An exposed β-strand edge offers backbone hydrogen bonds, while the nonpolar groups beside it need cover from water. How can one small protein satisfy both? That is the problem at this site on a bacterial IS200/IS605 family transposase. Every structure and effect described here is computed by prediction, with no binding measured.

Target: MQTTSKSLSHAVYNIKLHVVFVTKYRRKTLTPELLDYLHTAFSEILAAWRCTLVEFGGEADHVHLLIDIHPALDISVLINNLKTASARRSRNRFAEHLAPFYWKPMFWHRAYFVGSVGAATLETVRAYVESQGTEEHARKKDKA

Starting binder: EQKVPIDWSFKGIDDDDDDKVNVEGELTLTTDKGTKTYKIKEKNLKDAFRKVFRKALDFLEEQ

The two are predicted to dock like this:
């Protein structure tokens, strides 16, 4: 199963992302205790996806994640899961703290940001494209 | 390891409506021959990633 290029190019098959989530209405809900809880929650969620939380930080109204993902996963589902699971866990654990900030079950803003980290190698780019296979290899020219 | 600056960033919006553009951003490719920027608008993050990496690969293999 392991090949030399796959093993030597472990970073080639892994992609690092910066992800930013902002609290709903930019309310200052993220106390140090809640940030510690979120650190653990994001780590656990990512591990279930066989990904890694490389760095985590935050202020009172936002968090910044540095994550290491593999290219074969569905990134849309991952980001959605990170947001929904962390929000649900936080609302459940910190209900009393959050009550004065929100009248509904809210936590994160709808918008989020994802950006690249550093330079990518051509090998990483090629590996990502190949991991997607040929599933949508054709019809792009007609849909512009 | 041959490194190519591939800079992209996206703003996404949580929405289950796949009929709308929910992810917008830019891809910037920098090589010894210059810099090229692409605007990316897609229904979801998965499609945005696929577009970005396909464009990057095509550009680099043709240059």
């Amino acid at each position: 199963m392991q090949t030399t290029s796959k093993s030597l190019s472990h970073a080639v098959y892994n992609i690092k992302l910066h992800v930013v989530f902002v609290t709903k209405y930019r309310r200052k809900t993220l106390t140090p205790e809640l940030l510690d809880y979120l650190h653990t929650a994001f780590s656990e969620i990512l591990a279930a996806w066989r990904c890694t939380l490389v760095e985590f930080g935050g202020e009172a109204d936002h968090v910044h994640l540095l994550i290491d993902i593999h290219p074969a996963l569905d990134i849309s589902v991952l980001i959605n899961n990170l947001k929904t699971a962390s929000a649900r866990r936080s609302r459940n654990r910190f209900a009393e703290h959050l009550a004065p900030f929100y009248w509904k079950p809210m936590f994160w803003h709808r918008a989020y940001f994802v950006g690249s980290v550093g330079a990518a190698t051509l090998e990483t780019v090629r590996a990502y494209v190949e991991s997607q296979g040929t599933e949508e290899h054709a019809r792009k020219k007609d849909k512009a | 390891e041959q490194k190519v600056p591939i800079d992209w960033s996206f703003k996404g919006i949580d929405d289950d409506d796949d009929d709308k553009v929910n992810v917008e951003g830019e891809l910037t490719l920098t090589t010894d021959k210059g810099t090229k920027t692409y605007k990316i608008k897609e229904k979801n993050l998965k499609d945005a990633f696929r577009k970005v990496f396909r464009k990057a690969l095509d550009f680099l293999e043709e240059q």

The 63-residue binder pairs its first strand with the target's strand around Y112 to A120 and lays its helix against the target's helices near I75 and Y128. Each step changes the binder and is compared with the incumbent, the best design so far.

What does F49Y do in the binder's helix? Prediction: it comes out ahead and becomes the incumbent. Phenylalanine touches target L17, I75, V114 and Y128. Tyrosine keeps I75 and Y128, packs against P71 and hydrogen-bonds to its backbone. The hydroxyl probably anchors the ring at this target loop.

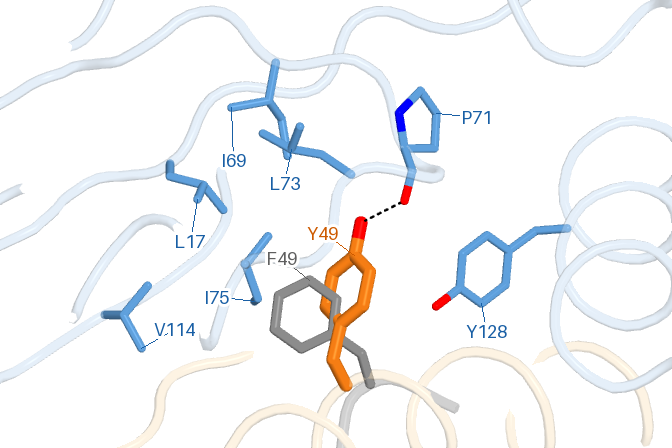
F49Y near target P71, I75 and Y128, with the old side chain gray, the new one orange and target residues blue. Only one of the repeated predictions is pictured each time, with dashes for its possible hydrogen bonds; the discussion ignores those that don't recur across predictions.

How does W8F fare in the binder's strand? Prediction: the calculation favors it, and it is carried forward. The smaller ring gives up target L17, I75 and a side-chain hydrogen bond to S116, but still covers V114 to S116. Binder L45 and K46 regain hydrogen bonds to target S76, so less bulk may let the helix settle.

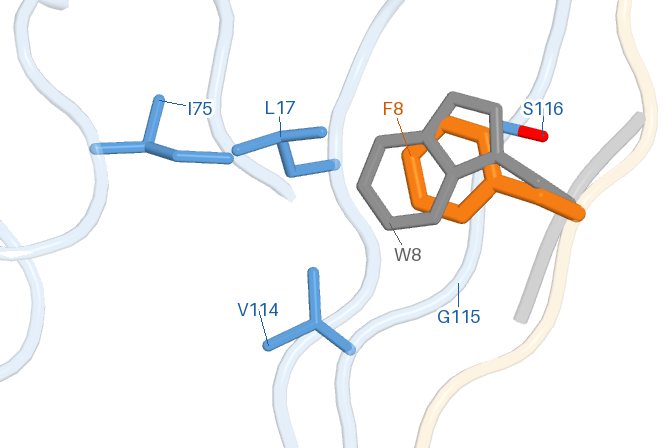
W8F beside target L17, I75 and V114 to S116.

What follows from F53Y, in the middle of the helix? Prediction: the effect is strongly negative. Phenylalanine nestles against target Y13, I15, V125 and Y128, whereas tyrosine makes no lasting contact. The pose shifts, and binder V4 and I6 lose backbone hydrogen bonds. This largely nonpolar patch probably has no room or partner for a hydroxyl.

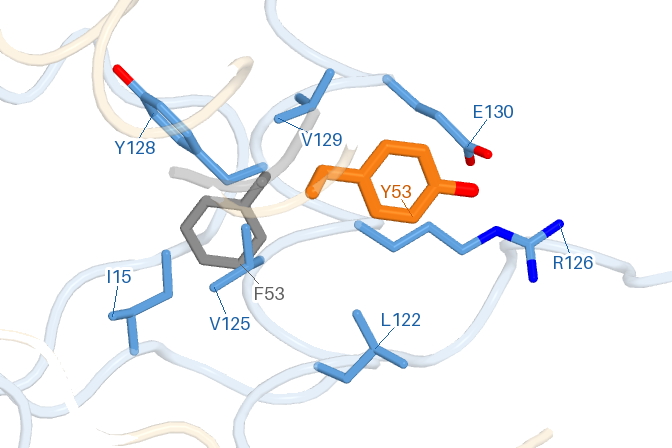
F53Y among target I15, V125 and Y128.

What about K3M with P5K, early in the strand? Prediction: the pair comes out ahead and joins the incumbent. Methionine packs against target A119, A120 and T121, which lysine only grazed, while position 5 stays peripheral. Binder Q2 gains a backbone hydrogen bond with target L122, extending the pairing. Better packing or the removal of proline could be responsible; neither is isolated.

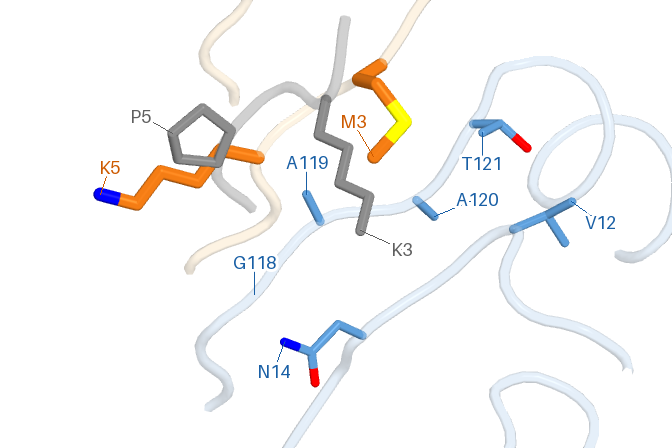
K3M and P5K alongside target G118 to T121.

How do M3K and R50K fare together? Prediction: they make no real difference, and the incumbent stays. K3 retains target A120 and T121. K50 still touches target Q132, but loses arginine's hydrogen bond to it, the Y128 packing and the E135 salt bridge, and sits near the like charge of R139. Unless the changes offset each other, neither M3 nor R50 seems essential.

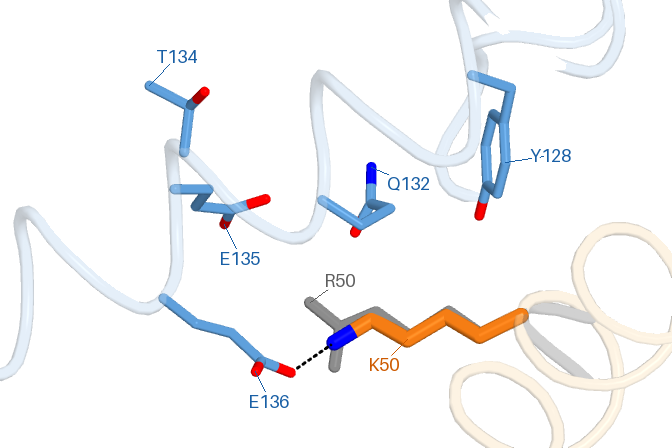
R50K near target Y128, Q132 and E135.

What is the effect of Y49L? Prediction: the calculation disfavors it. Leucine touches target I75 and S76, but forfeits Y128 and the hydrogen bond to P71. Binder F53 also loses target P71 and V125. A shorter, purely nonpolar side chain apparently cannot span this part of the site.

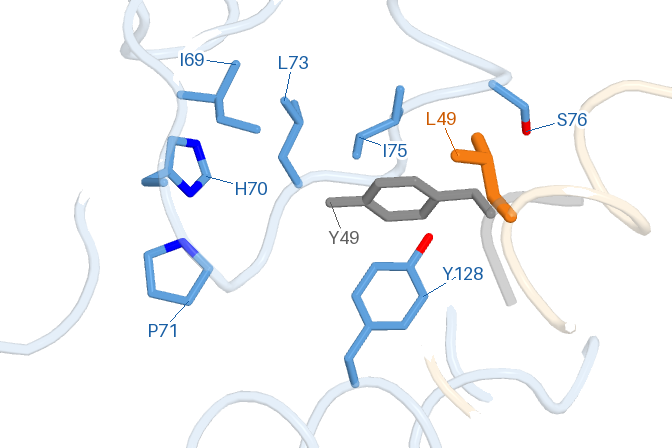
Y49L near target P71, I75, S76 and Y128.

Does R54K matter, further along the helix? Prediction: it draws level and is not kept. Arginine only brushes target V129 and E135, and lysine brushes V129. The charge is preserved, and there is little contact to lose.

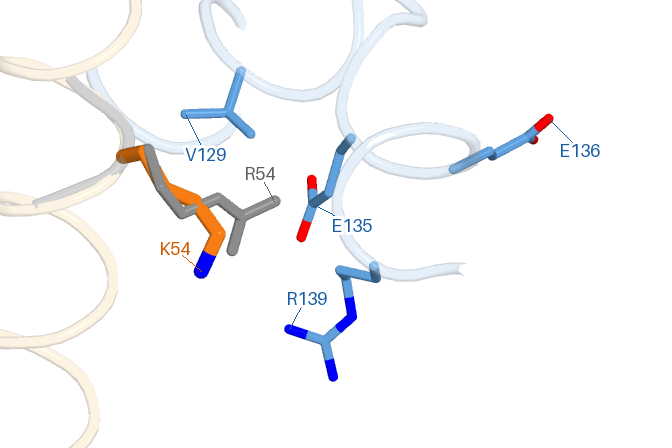
R54K near target V129 and E135.

What happens with I6D in the strand? Prediction: it falls far behind, with no reliable placement of the binder. I6 hydrogen-bonds through its backbone to target S116 and G118. Aspartate is charged and a poor strand former, so it may unsettle the segment that makes those bonds.

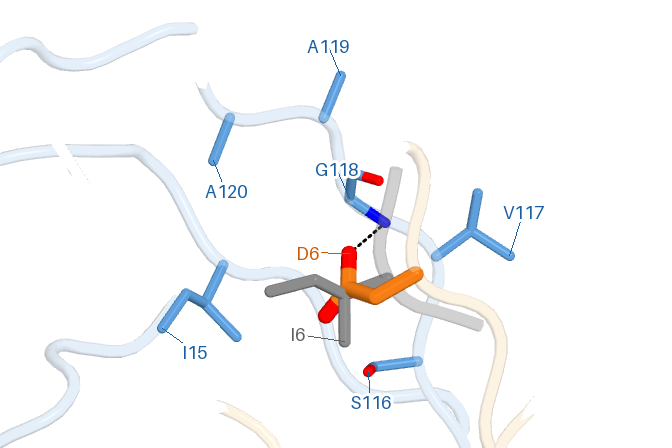
I6D beside target S116 to G118.

How does E61H fare at the end of the helix? Prediction: the effect is neutral, leaving the incumbent in place. Glutamate forms a salt bridge with target R126, which histidine hardly reaches. Such an exposed ion pair probably adds little, since water competes for both charges.

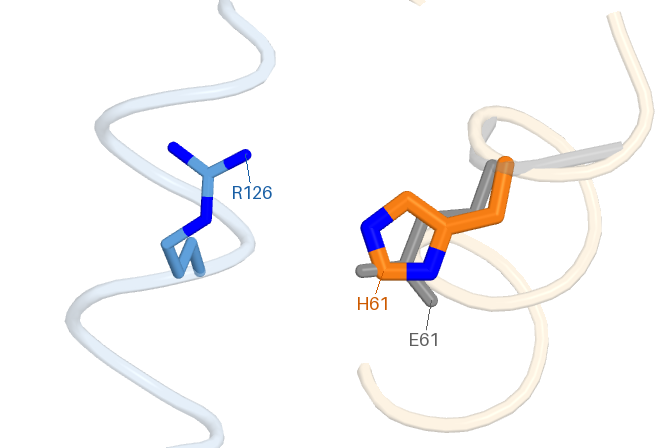
E61H opposite target R126.

What does R50Q do? Prediction: it is neither favored nor disfavored, and is set aside. Glutamine keeps the packing on target Y128 and Q132 and the hydrogen bond to Q132, but drops the E135 salt bridge. As with lysine here, that bridge appears dispensable.

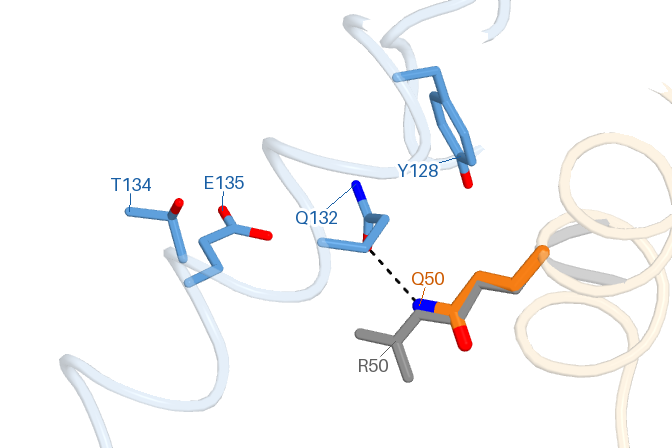
R50Q near target Y128, Q132 and E135.

How does the strand respond to K11Y? Prediction: the design ties with the incumbent, which stays. Lysine skims target A111 and Y112, and tyrosine skims only Y112. The ring finds little surface to bury.

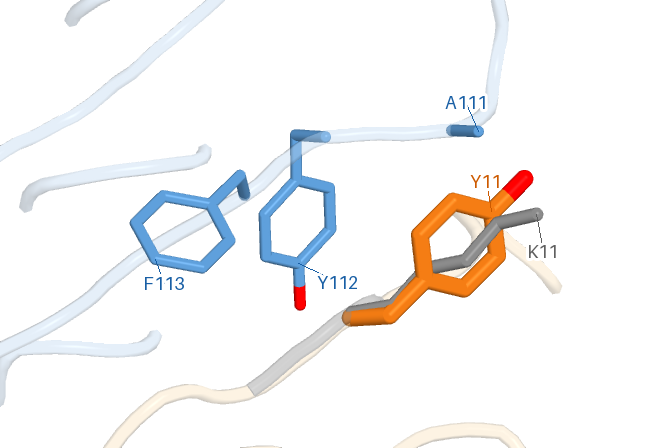
K11Y near target A111, Y112 and F113.

And G12F, one position along? Prediction: the calculation strongly disfavors it. Phenylalanine keeps the backbone hydrogen bond with target Y112 and adds packing against it. However, binder I13 loses target R110, and binder D14 loses both its backbone pairing with R110 and its salt bridge to target K83. The ring probably pries away a stretch that glycine lets lie close.

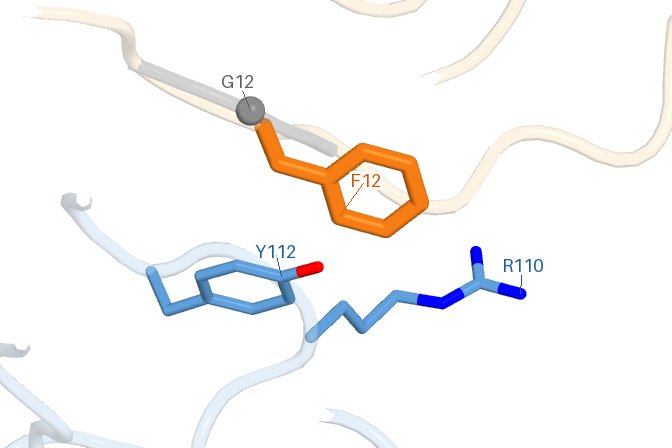
G12F beside target R110 and Y112.

What comes of K51H in the helix? Prediction: the effect is negligible, and the change is dropped. Neither side chain holds a contact with the target, so the position seems to contribute little to the interface.

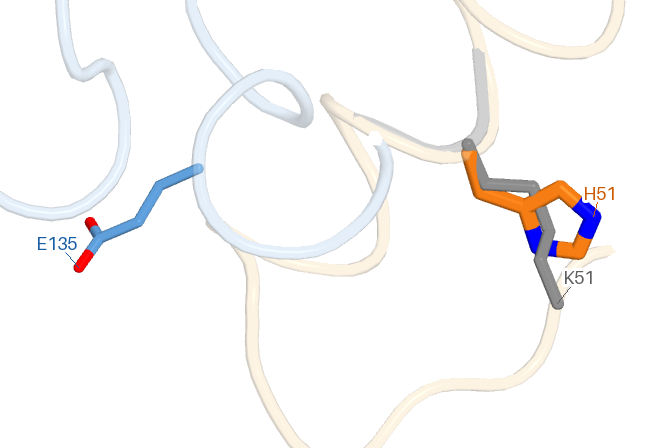
K51H, with target E135 shown.

What about V4A combined with K51R? Prediction: the pair finishes even with the incumbent and is not adopted. Alanine preserves valine's backbone hydrogen bond with target A120, and position 51 remains out of contact. The backbone seems to do the work at position 4.

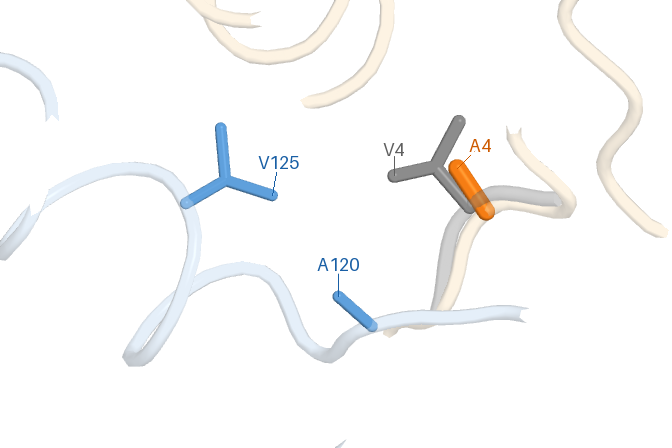
V4A near target A120 and V125.

How does D14W fare in the loop after the strand? Prediction: it comes out behind. Tryptophan packs against target N80, K83 and Y112 and keeps the backbone pairing with R110, but loses the K83 salt bridge and another hydrogen bond to R110. Between two positive target residues, a small acid probably fits better than a large ring.

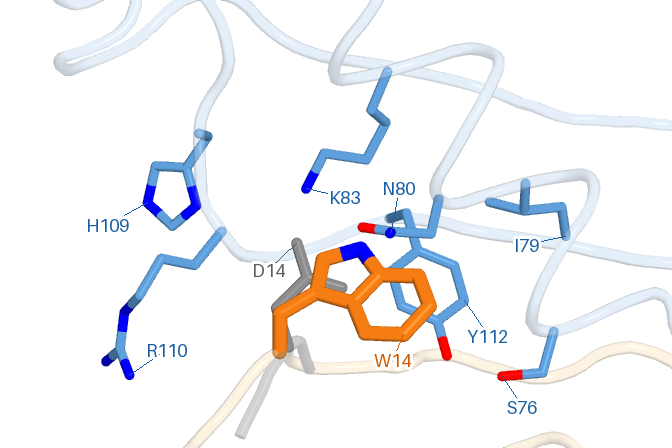
D14W among target N80, K83, R110 and Y112.

What do V4Y and L57Y do together? Prediction: their effect is strongly negative. Y4 keeps the backbone bond with target A120. Y57 retains target R126 but trades leucine's V125 and V129 for L122. Binder Q2 loses its pairing with target L122, and binder L60 loses target V125. Crowding is plausible, though the loss cannot be assigned to either ring alone.

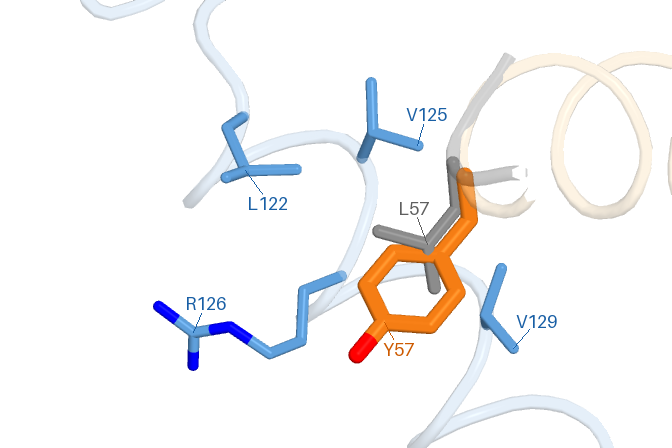
L57Y against target L122, V125, R126 and V129.

Does Q2S matter at the binder's tip? Prediction: it leaves things about as they are, and Q2 stays. Serine gives up packing against target L122 but keeps the backbone hydrogen bond with it, suggesting that the side chain is secondary.

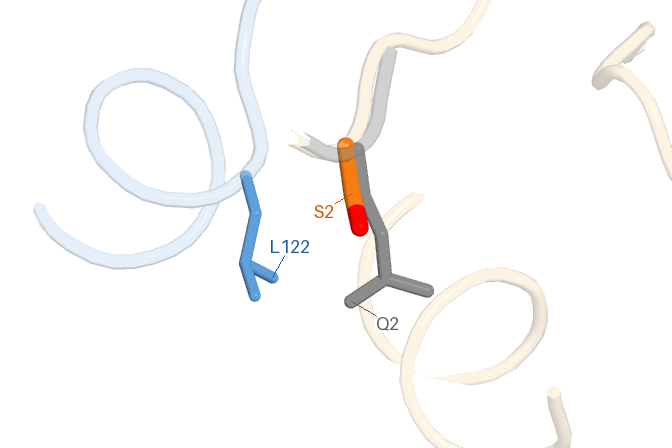
Q2S beside target L122.

What does the reversal Y49F do to the present incumbent? Prediction: it is disfavored. Phenylalanine touches only target I75, losing Y128, P71 and the hydrogen bond, while binder F53 also leaves target P71. Only the hydroxyl is removed, which supports its role as an anchor.

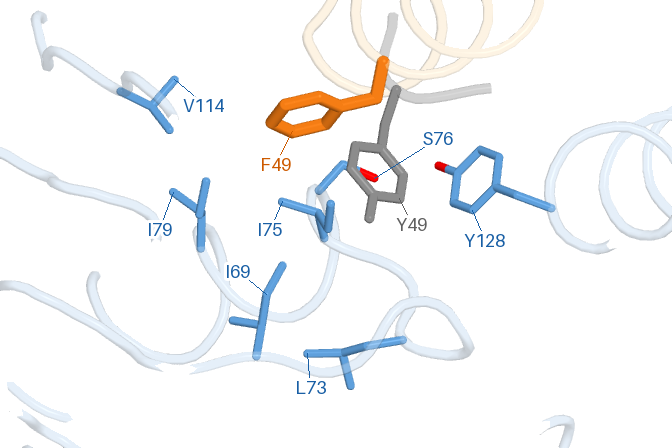
Y49F near target L73, I75 and Y128.

How does I6Y fare? Prediction: it comes out far behind. The binder takes a different pose, in which Y6 hydrogen-bonds to target H18 and pairs with V114, replacing isoleucine's bonds to S116 and G118. Taken with aspartate, this suggests that a compact, nonpolar strand former helps hold the pairing in register.

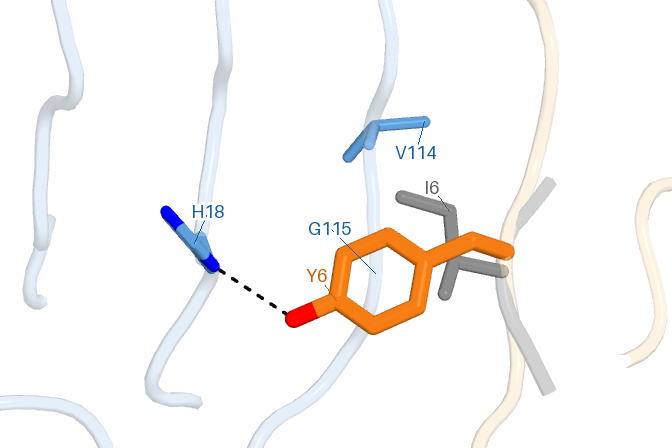
I6Y near target H18, V114 and G115, with the old binder laid onto the new pose.

The best design carries K3M, P5K, W8F and F49Y. The calculation places it far ahead of the start and is confident of its interface.

Final binder: EQMVKIDFSFKGIDDDDDDKVNVEGELTLTTDKGTKTYKIKEKNLKDAYRKVFRKALDFLEEQ

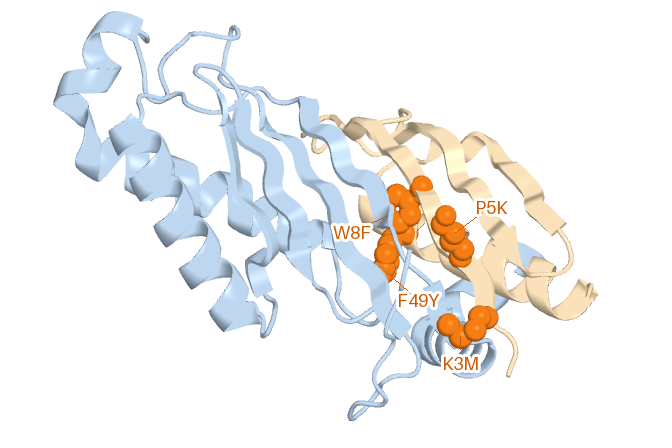
The final complex, with the target pale blue, the binder pale orange and side chains that differ from the start as orange spheres.

What does this target want from a binder? The predictions favor a long backbone pairing, from binder positions 2 to 14 along target L122 to R110. Within it they prefer isoleucine at 6, phenylalanine over tryptophan at 8, glycine at 12 and aspartate at 14, facing target K83. M3 and K5 are favored as a pair.

On the helix, they favor tyrosine at 49, bonded to the backbone of target P71, and phenylalanine at 53, against target V125 and Y128. Binder leucines 45, 57 and 60 complete the nonpolar face, though none is tested alone. Positions 2, 11, 50, 51, 54 and 61 tolerate the substitutions tried, and the salt bridges to target R126 and E135 each appear optional.

The choices predicted to be worth avoiding are aspartate or tyrosine at 6, large rings at 12 or 14, loss of the hydroxyl at 49, an added hydroxyl at 53, and tyrosines at 4 and 57 together.